# A Nanobody Against an Aromatic and Acidic Surface

A phenylalanine on a β-strand, with three nanobody side chains gathered around it, marked the binding site on this pyridoxamine 5'-phosphate oxidase family protein from Nitrososphaeria. All structures and binding effects described here were computed, not measured.

Target sequence: MVFDFSFEELNFIVNNECCRLATTSFRNKPHVVPVCYIFVDGCFFISTDYNTKKLKDITNNPFVSLVVDEYVPQNHKGIVVCGDVEIIGRGESFTNIYTRFFNKFDWVRKDPWTEGQAPFLKINPYSKVSWGLKN

Starting nanobody: QVQLQESGGGLVQAGGSLRLSCKASGITVSEVINTWYRQAPGKERELVALIRLKGRTTTVDSVKGRFTISRDNVQNTVYLEMNNLKPEDTAVYYCNALDPEDNVPYWGQGTQVTVSS

This is the structural model for those sequences.
């Protein structure tokens, strides 16, 4: 079965910049944090530091979940996405994604970094559930 | 009932090769996400390699170029080809299958790989 986002889901994802990323430790302890993302070629990309809890979790368990939502009373909408994570730390893939982050986010331009200082997480979606997006 | 049975582990000298097998029953390997993990004594379990539904793979940097994950849909089996083995590859290797429909993981019991110097 081919995994695909609907037009409404894609529009919602690209018009938002933040999600809540959930990871688990090898002892099944959950961890959830707010993160900024970009969405490129069907995947979510997230910047992180090498010594974070979320990075340690994905070394042990590459499966993650995230939610993008907009809460307005009586008009709550969102999408939950499950995926597997690749760490992008070096090379052409790193440079391409870094450039996109640099161009999009002022906080990146104000505190830039290079290969080896912080990786990106590439999240490859394999399931989704959305609500409130079909208007 | 879903079962995963690893085999192909053993003792091998540094520079050698092994192929691990993970025979599946109760699931179809082409319909799940398959992963190999390893756990060395005194260390946490770590990801080694993953093969996605459409066949694209990921291997971690420490084994990239030496280890390859693959699957055989006719035999309903997932493989880990391990070449140029090093003593630091010594671990129990586990296969895992994740069903994307219900997000349920299944684990094998593990197979020991020991690389002597």
């Amino acid at each position: 079965m081919v995994f695909d986002f609907s037009f409404e889901e894609l529009n919602f994802i690209v018009n938002n910049e933040c999600c809540r990323l959930a990871t688990t430790s090898f002892r099944n302890k959950p961890h959830v944090v707010p993160v900024c993302y970009i969405f490129v070629d069907g995947c979510f990309f997230i910047s992180t530091d090498y010594n974070t809890k979320k990075l340690k979790d994905i070394t042990n368990n590459p499966f993650v979940s995230l939610v993008v939502d907009e809460y307005v009373p009586q008009n709550h909408k969102g999408i939950v996405v499950c995926g597997d994570v690749e760490i992008i730390g070096r090379g052409e893939s790193f440079t391409n994604i870094y450039t996109r982050f640099f161009n999009k986010f002022d906080w990146v331009r104000k505190d830039p970094w290079t290969e080896g200082q912080a990786p990106f997480l590439k999240i490859n979606p394999y399931s989704k559930v959305s609500w409130g997006l079909k208007n | 009932q879903v079962q995963l049975q690893e085999s192909g582990g053993g003792l091998v000298q540094a520079g050698g090769s092994l192929r691990l097998s993970c025979k599946a029953s109760g699931i179809t390997v082409s319909e799940v996400i398959n992963t190999w993990y390893r756990q060395a004594p005194g260390k946490e379990r770590e990801l080694v390699a993953l093969i996605r539904l459409k066949g694209r793979t990921t291997t971690v940097d420490s084994v990239k170029g030496r280890f390859t994950i693959s699957r055989d849909n006719v035999q309903n089996t997932v493989y880990l080809e391990m070449n140029n083995l090093k003593p630091e590859d010594t671990a129990v290797y586990y296969c895992n299958a994740l069903d994307p429909e219900d997000n349920v993981p299944y684990w094998g019991q593990g197979t020991q790989v020991t690389v002597s110097s």

With each chain numbered sequentially, the binder's Ile33 (CDR1), Leu50 (CDR2) and Leu98 (CDR3) surrounded target Phe63, which formed an aromatic patch with Tyr126. Nearby, binder Arg52 (CDR2) made salt bridges to the target's Asp84 and Glu86. Each design was built on and compared with the best so far, called the reference.

## The aromatic patch and the acidic pair

Introduced into the starting nanobody, T35V, L98Y and P100Y produced a large predicted loss in binding. Binder Leu98 had rested on both target rings and Pro100 on Tyr126, while Thr35 only grazed Phe63. Two tyrosines may have crowded the patch, but no reliable pose emerged to show this.

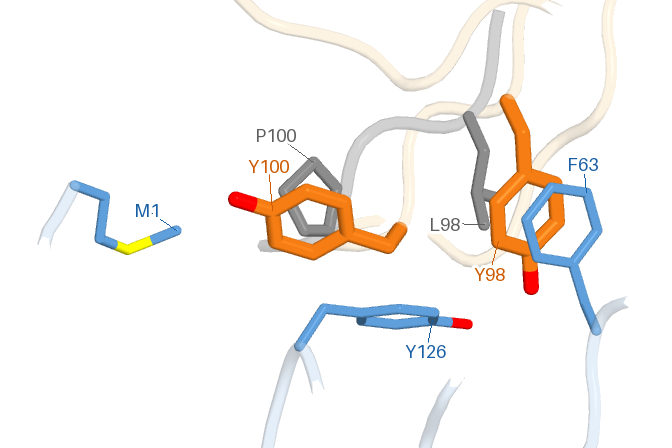
L98Y and P100Y beside target Phe63 and Tyr126, with old side chains gray, new ones orange and target residues blue. Each close-up shows one of several predicted models, with close polar atoms joined by dashes; the discussion ignores those that don't recur across predictions.

With I33L, R52H and T57V, the binder was predicted to rank far below the reference. Its placement became uncertain. Histidine, short and mostly neutral, probably could not sustain Arg52's salt bridges, although reshaping Ile33 against the target's rings may also have mattered. Binder Thr57 had scarcely reached target Glu86.

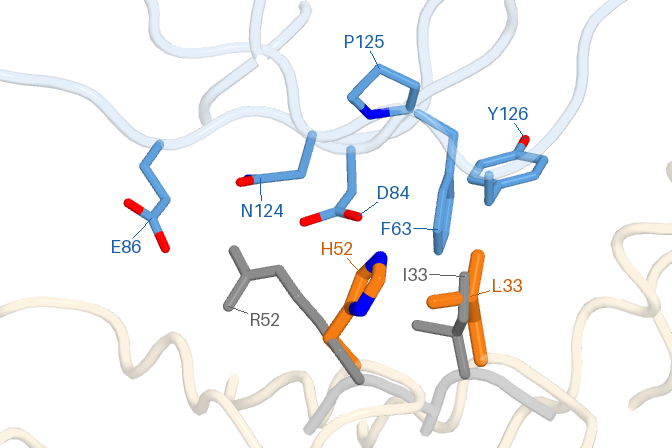
R52H and I33L with target Phe63, Asp84, Glu86 and Tyr126.

Given L50K, R52K and P100V, binding was expected to be greatly diminished. No dependable complex was found. Lysine kept the charge at binder position 52 but lacked arginine's broad hydrogen-bonding group, and a second lysine put charge where Leu50 had met target Phe63 and Asp84.

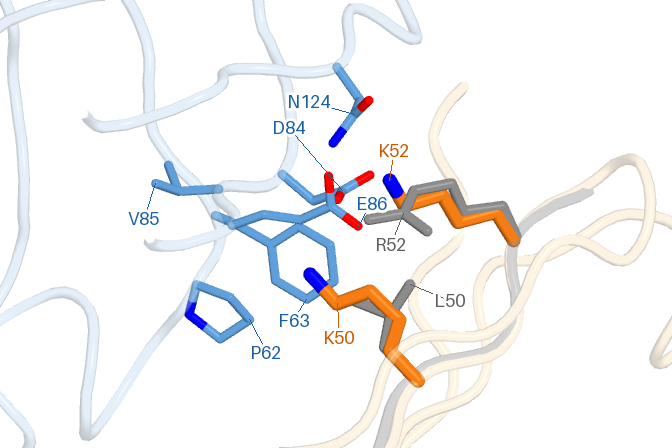
R52K and L50K, laid onto the reference pose, near target Phe63, Asp84 and Glu86.

Following R52F, R56S and N103F, the modelled complex was far less stable. Both binder arginines had paired with target Glu86, and binder Asn103 had hydrogen-bonded to target Tyr126. The replacements could supply none of these bonds, which may explain why the nanobody found no clear position.

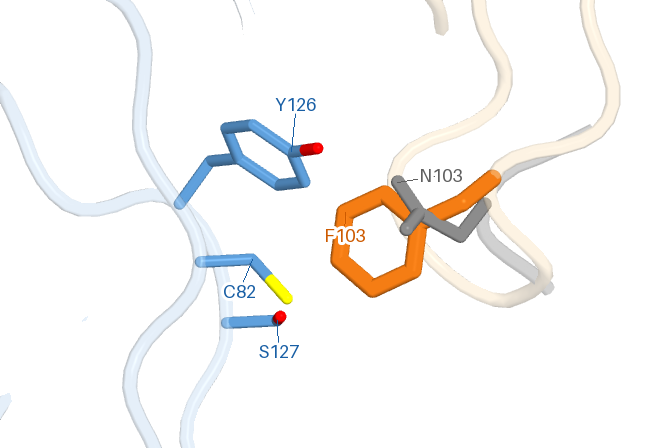
N103F, laid onto the reference pose, near target Cys82, Tyr126 and Ser127.

## The loops around target Phe63

Against the reference, E31R, N103H and P105Q were predicted to make a better binder. In CDR3, His103 traded the hydrogen bond to target Tyr126 for packing against Cys82, and Gln105 reached target Phe63, where proline had made no lasting contact. Arg31 in CDR1, like the glutamate before it, stayed free. Broader CDR3 packing plausibly helped, and all three mutations were carried forward.

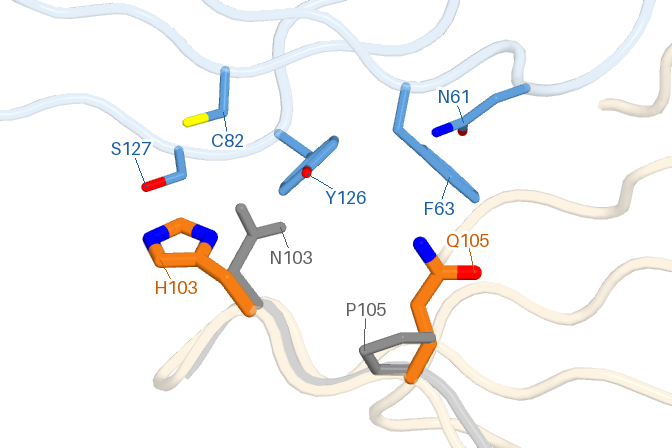
N103H and P105Q with target Phe63, Cys82 and Tyr126.

Introduced into this new reference, I33V and K54L produced a steep loss in computed binding. Valine shortened a side chain that had spanned target Phe63 and Tyr126, while leucine replaced a CDR2 lysine lying against target Val2. Thinner packing on the rings was a possible cause, though the pose was too uncertain to confirm it.

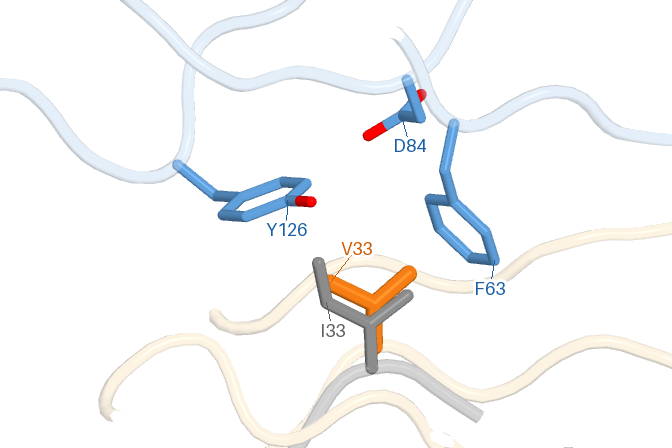
I33V beside target Phe63, Asp84 and Tyr126.

With L50I, P100L and E101M, the binder fell far below the reference in predicted binding. It could not be placed reliably. Binder Glu101 had held no steady contact, so the likelier causes were altered branching at position 50, against target Phe63, or the loss of a rigid proline against target Tyr126.

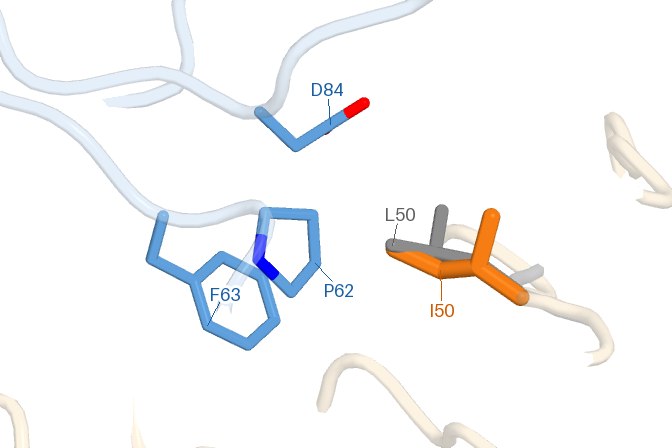
L50I beside target Pro62, Phe63 and Asp84.

## CDR2 and the strand bearing target Glu86

Given L53V and K54D, binding was expected to improve. Binder Val53 now brushed target Met1, whereas Asp54 gave up lysine's contact with target Val2. Elsewhere, binder Arg52 gained packing against target Asp84, and Arg56 lost its salt bridge to Glu86. This mixed exchange did not clearly explain the gain, but the design became the reference.

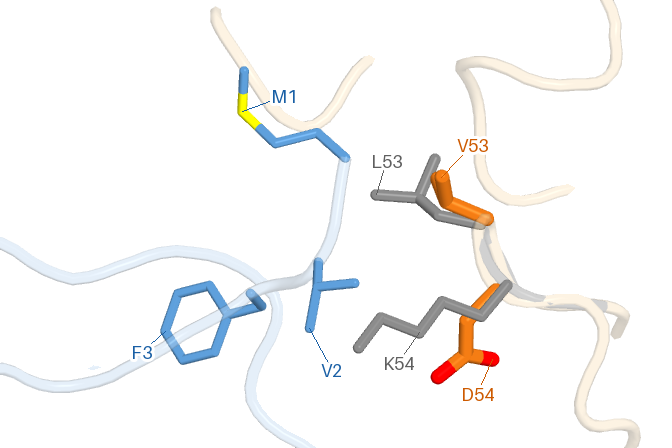
K54D and L53V near target Met1, Val2 and Phe3.

Following R31K, R56S and L98F, the modelled complex was less stable. Binder Phe98 still met both target rings, and position 31 remained free. However, Ser56 lost arginine's hydrogen bond to target Asn124, and binder Gln105 left target Phe63. Either loss could have contributed.

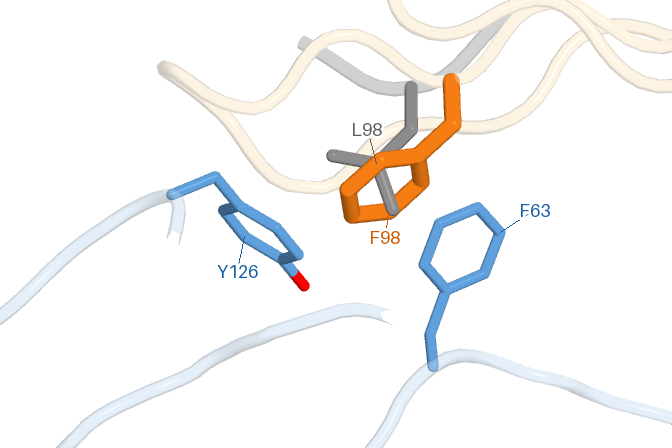
L98F with target Phe63 and Tyr126.

Against the reference, I33S, R56N and T58Y were predicted to leave a far poorer binder. No convincing pose remained. Serine offered little hydrophobic surface to the target's rings, asparagine may have fallen short of target Asn124, and tyrosine added bulk where threonine had fitted against target Glu86.

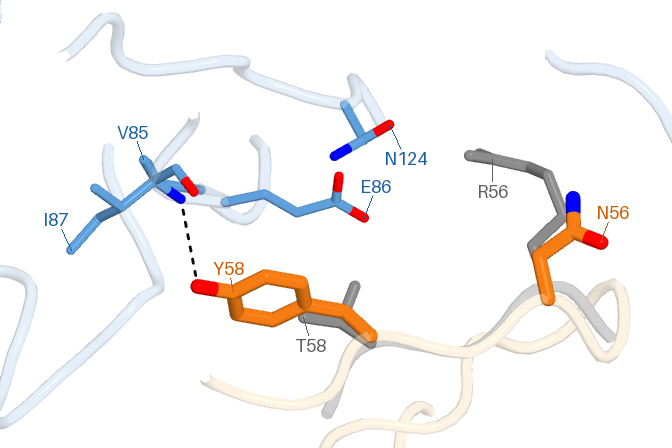
T58Y and R56N near target Glu86 and Asn124.

## CDR1 and the CDR2 contact face

Introduced into the reference, V32T, N34L and D102T produced a predicted gain in binding. None of these positions, two in CDR1 and one in CDR3, touched the target steadily before or after, so contacts did not explain the result. They flanked the binder's Ile33 and His103 and might have influenced loop shape. All three were kept.

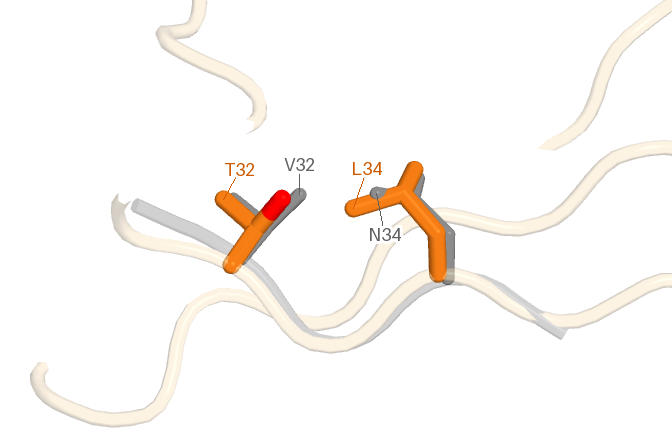
V32T and N34L, with no target residue close enough to be drawn.

With R52K, R56Q and P100V, the binder was expected to rank far below this reference. Its pose was unresolved. Binder Arg52 had bridged both target acids and lain against Asn124, to which Arg56 hydrogen-bonded. R52K and P100V had now fared badly together twice, so their effects could not be separated.

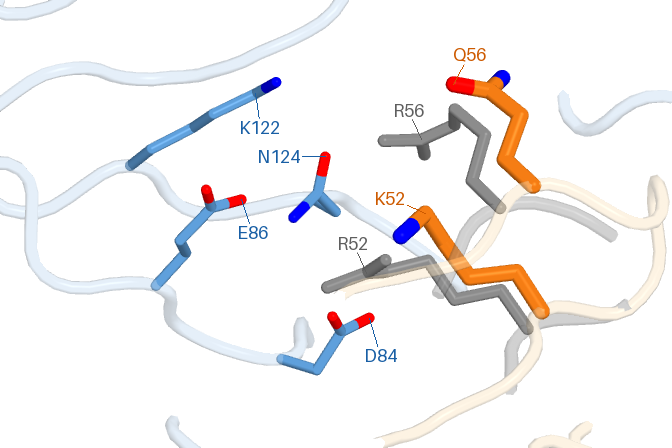
R52K and R56Q with target Asp84, Glu86, Lys122 and Asn124.

Given L50V and T58V, computed binding was sharply diminished. No trustworthy arrangement emerged. Valine at binder position 50 may have been too short for target Phe63 and Asp84, while at position 58 it removed a hydroxyl beside the target's charged Glu86.

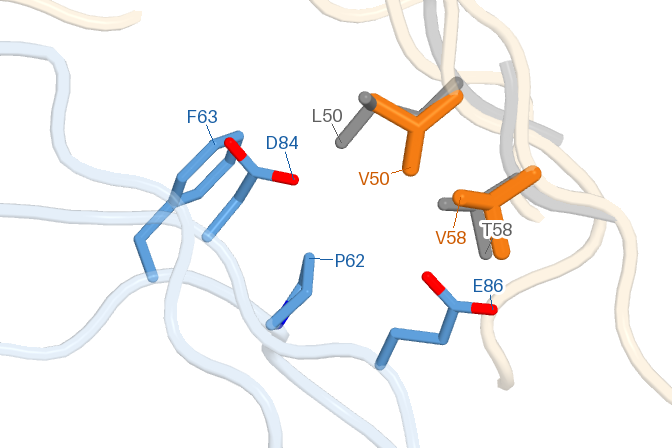
L50V and T58V near target Phe63, Asp84 and Glu86.

## The binder's leucines on the aromatic patch

Following V53P, R56S and L98K, the modelled complex was much less stable. Binder Lys98 still lay against both rings, but brought charge to a hydrophobic patch. Hydrogen bonds from binder positions 56 and 103 to target Asn124 and Ser127, respectively, disappeared, and binder Leu50 shifted from target Phe63 to Pro62. The new Pro53 made no steady contact but may have distorted CDR2.

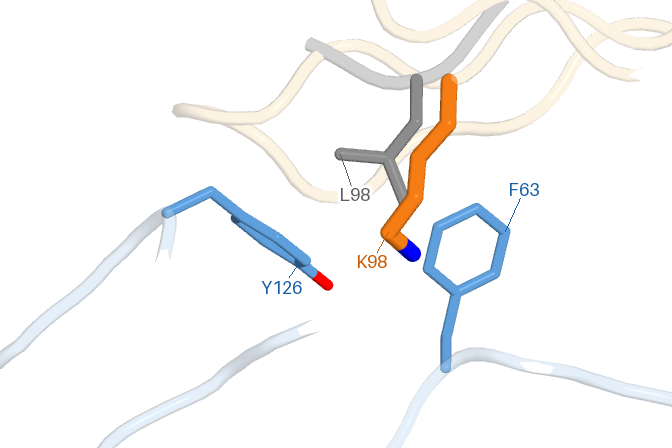
L98K with target Phe63 and Tyr126.

Against the reference, L50F and H103S were predicted to make a much poorer binder. Its position could not be established. Phenylalanine may have overfilled leucine's space beside target Phe63, and serine was probably too small to reproduce histidine's contacts with target Cys82 and Ser127.

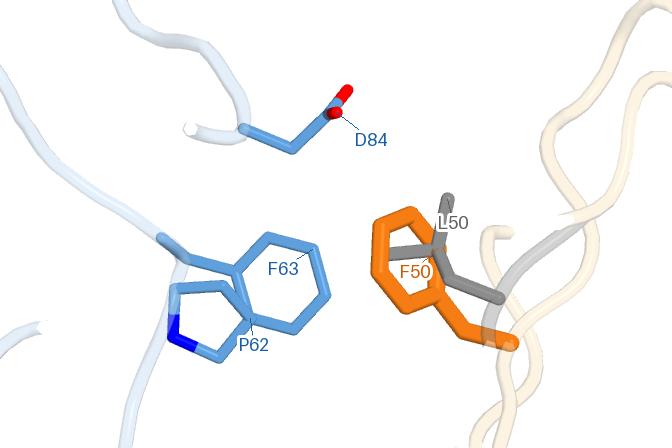
L50F beside target Pro62, Phe63 and Asp84.

Introduced into the reference, R52L and L98Y produced a large loss in predicted binding. Again no reliable pose was found. Leucine could not form arginine's salt bridges to the target's acids, and tyrosine may have fitted the aromatic patch less well than binder Leu98.

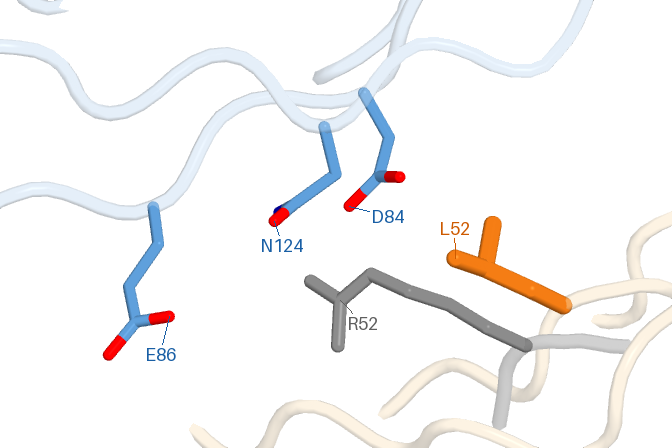
R52L with target Asp84, Glu86 and Asn124.

## The whole interface

The best design combined E31R, V32T, N34L, L53V, K54D, D102T, N103H and P105Q. It was predicted to bind far better than the starting nanobody, with moderate confidence in its modelled interface.

Final nanobody: QVQLQESGGGLVQAGGSLRLSCKASGITVSRTILTWYRQAPGKERELVALIRVDGRTTTVDSVKGRFTISRDNVQNTVYLEMNNLKPEDTAVYYCNALDPETHVQYWGQGTQVTVSS

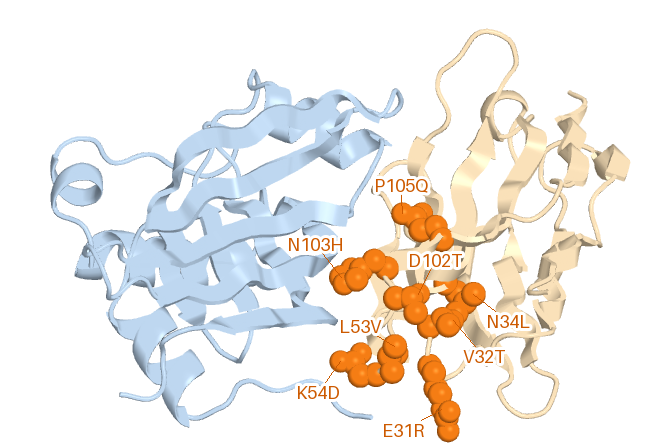
The final complex, with the target pale blue, the binder pale orange and side chains that differ from the start as orange spheres.

The predictions favored medium-sized aliphatic side chains on target Phe63 and Tyr126, supplied by the binder's Ile33, Leu50 and Leu98, with Pro100 alongside. They also favored binder Arg52 across target Asp84 and Glu86, the small polar Thr58 beside Glu86, and the long Arg56 reaching Asn124. In CDR3, His103 and Gln105 extended the contact surface, while framework residues Tyr37, Glu44, Arg45 and Leu47 touched the target but went untested.

Because mutations always came in groups, these preferences remained inferences. Every design that replaced Arg52 or Arg56, or changed the size, branching or polarity of the aliphatic contacts, fared worse. The predictions therefore favored avoiding even conservative substitutions in that core and varying the loop positions around it.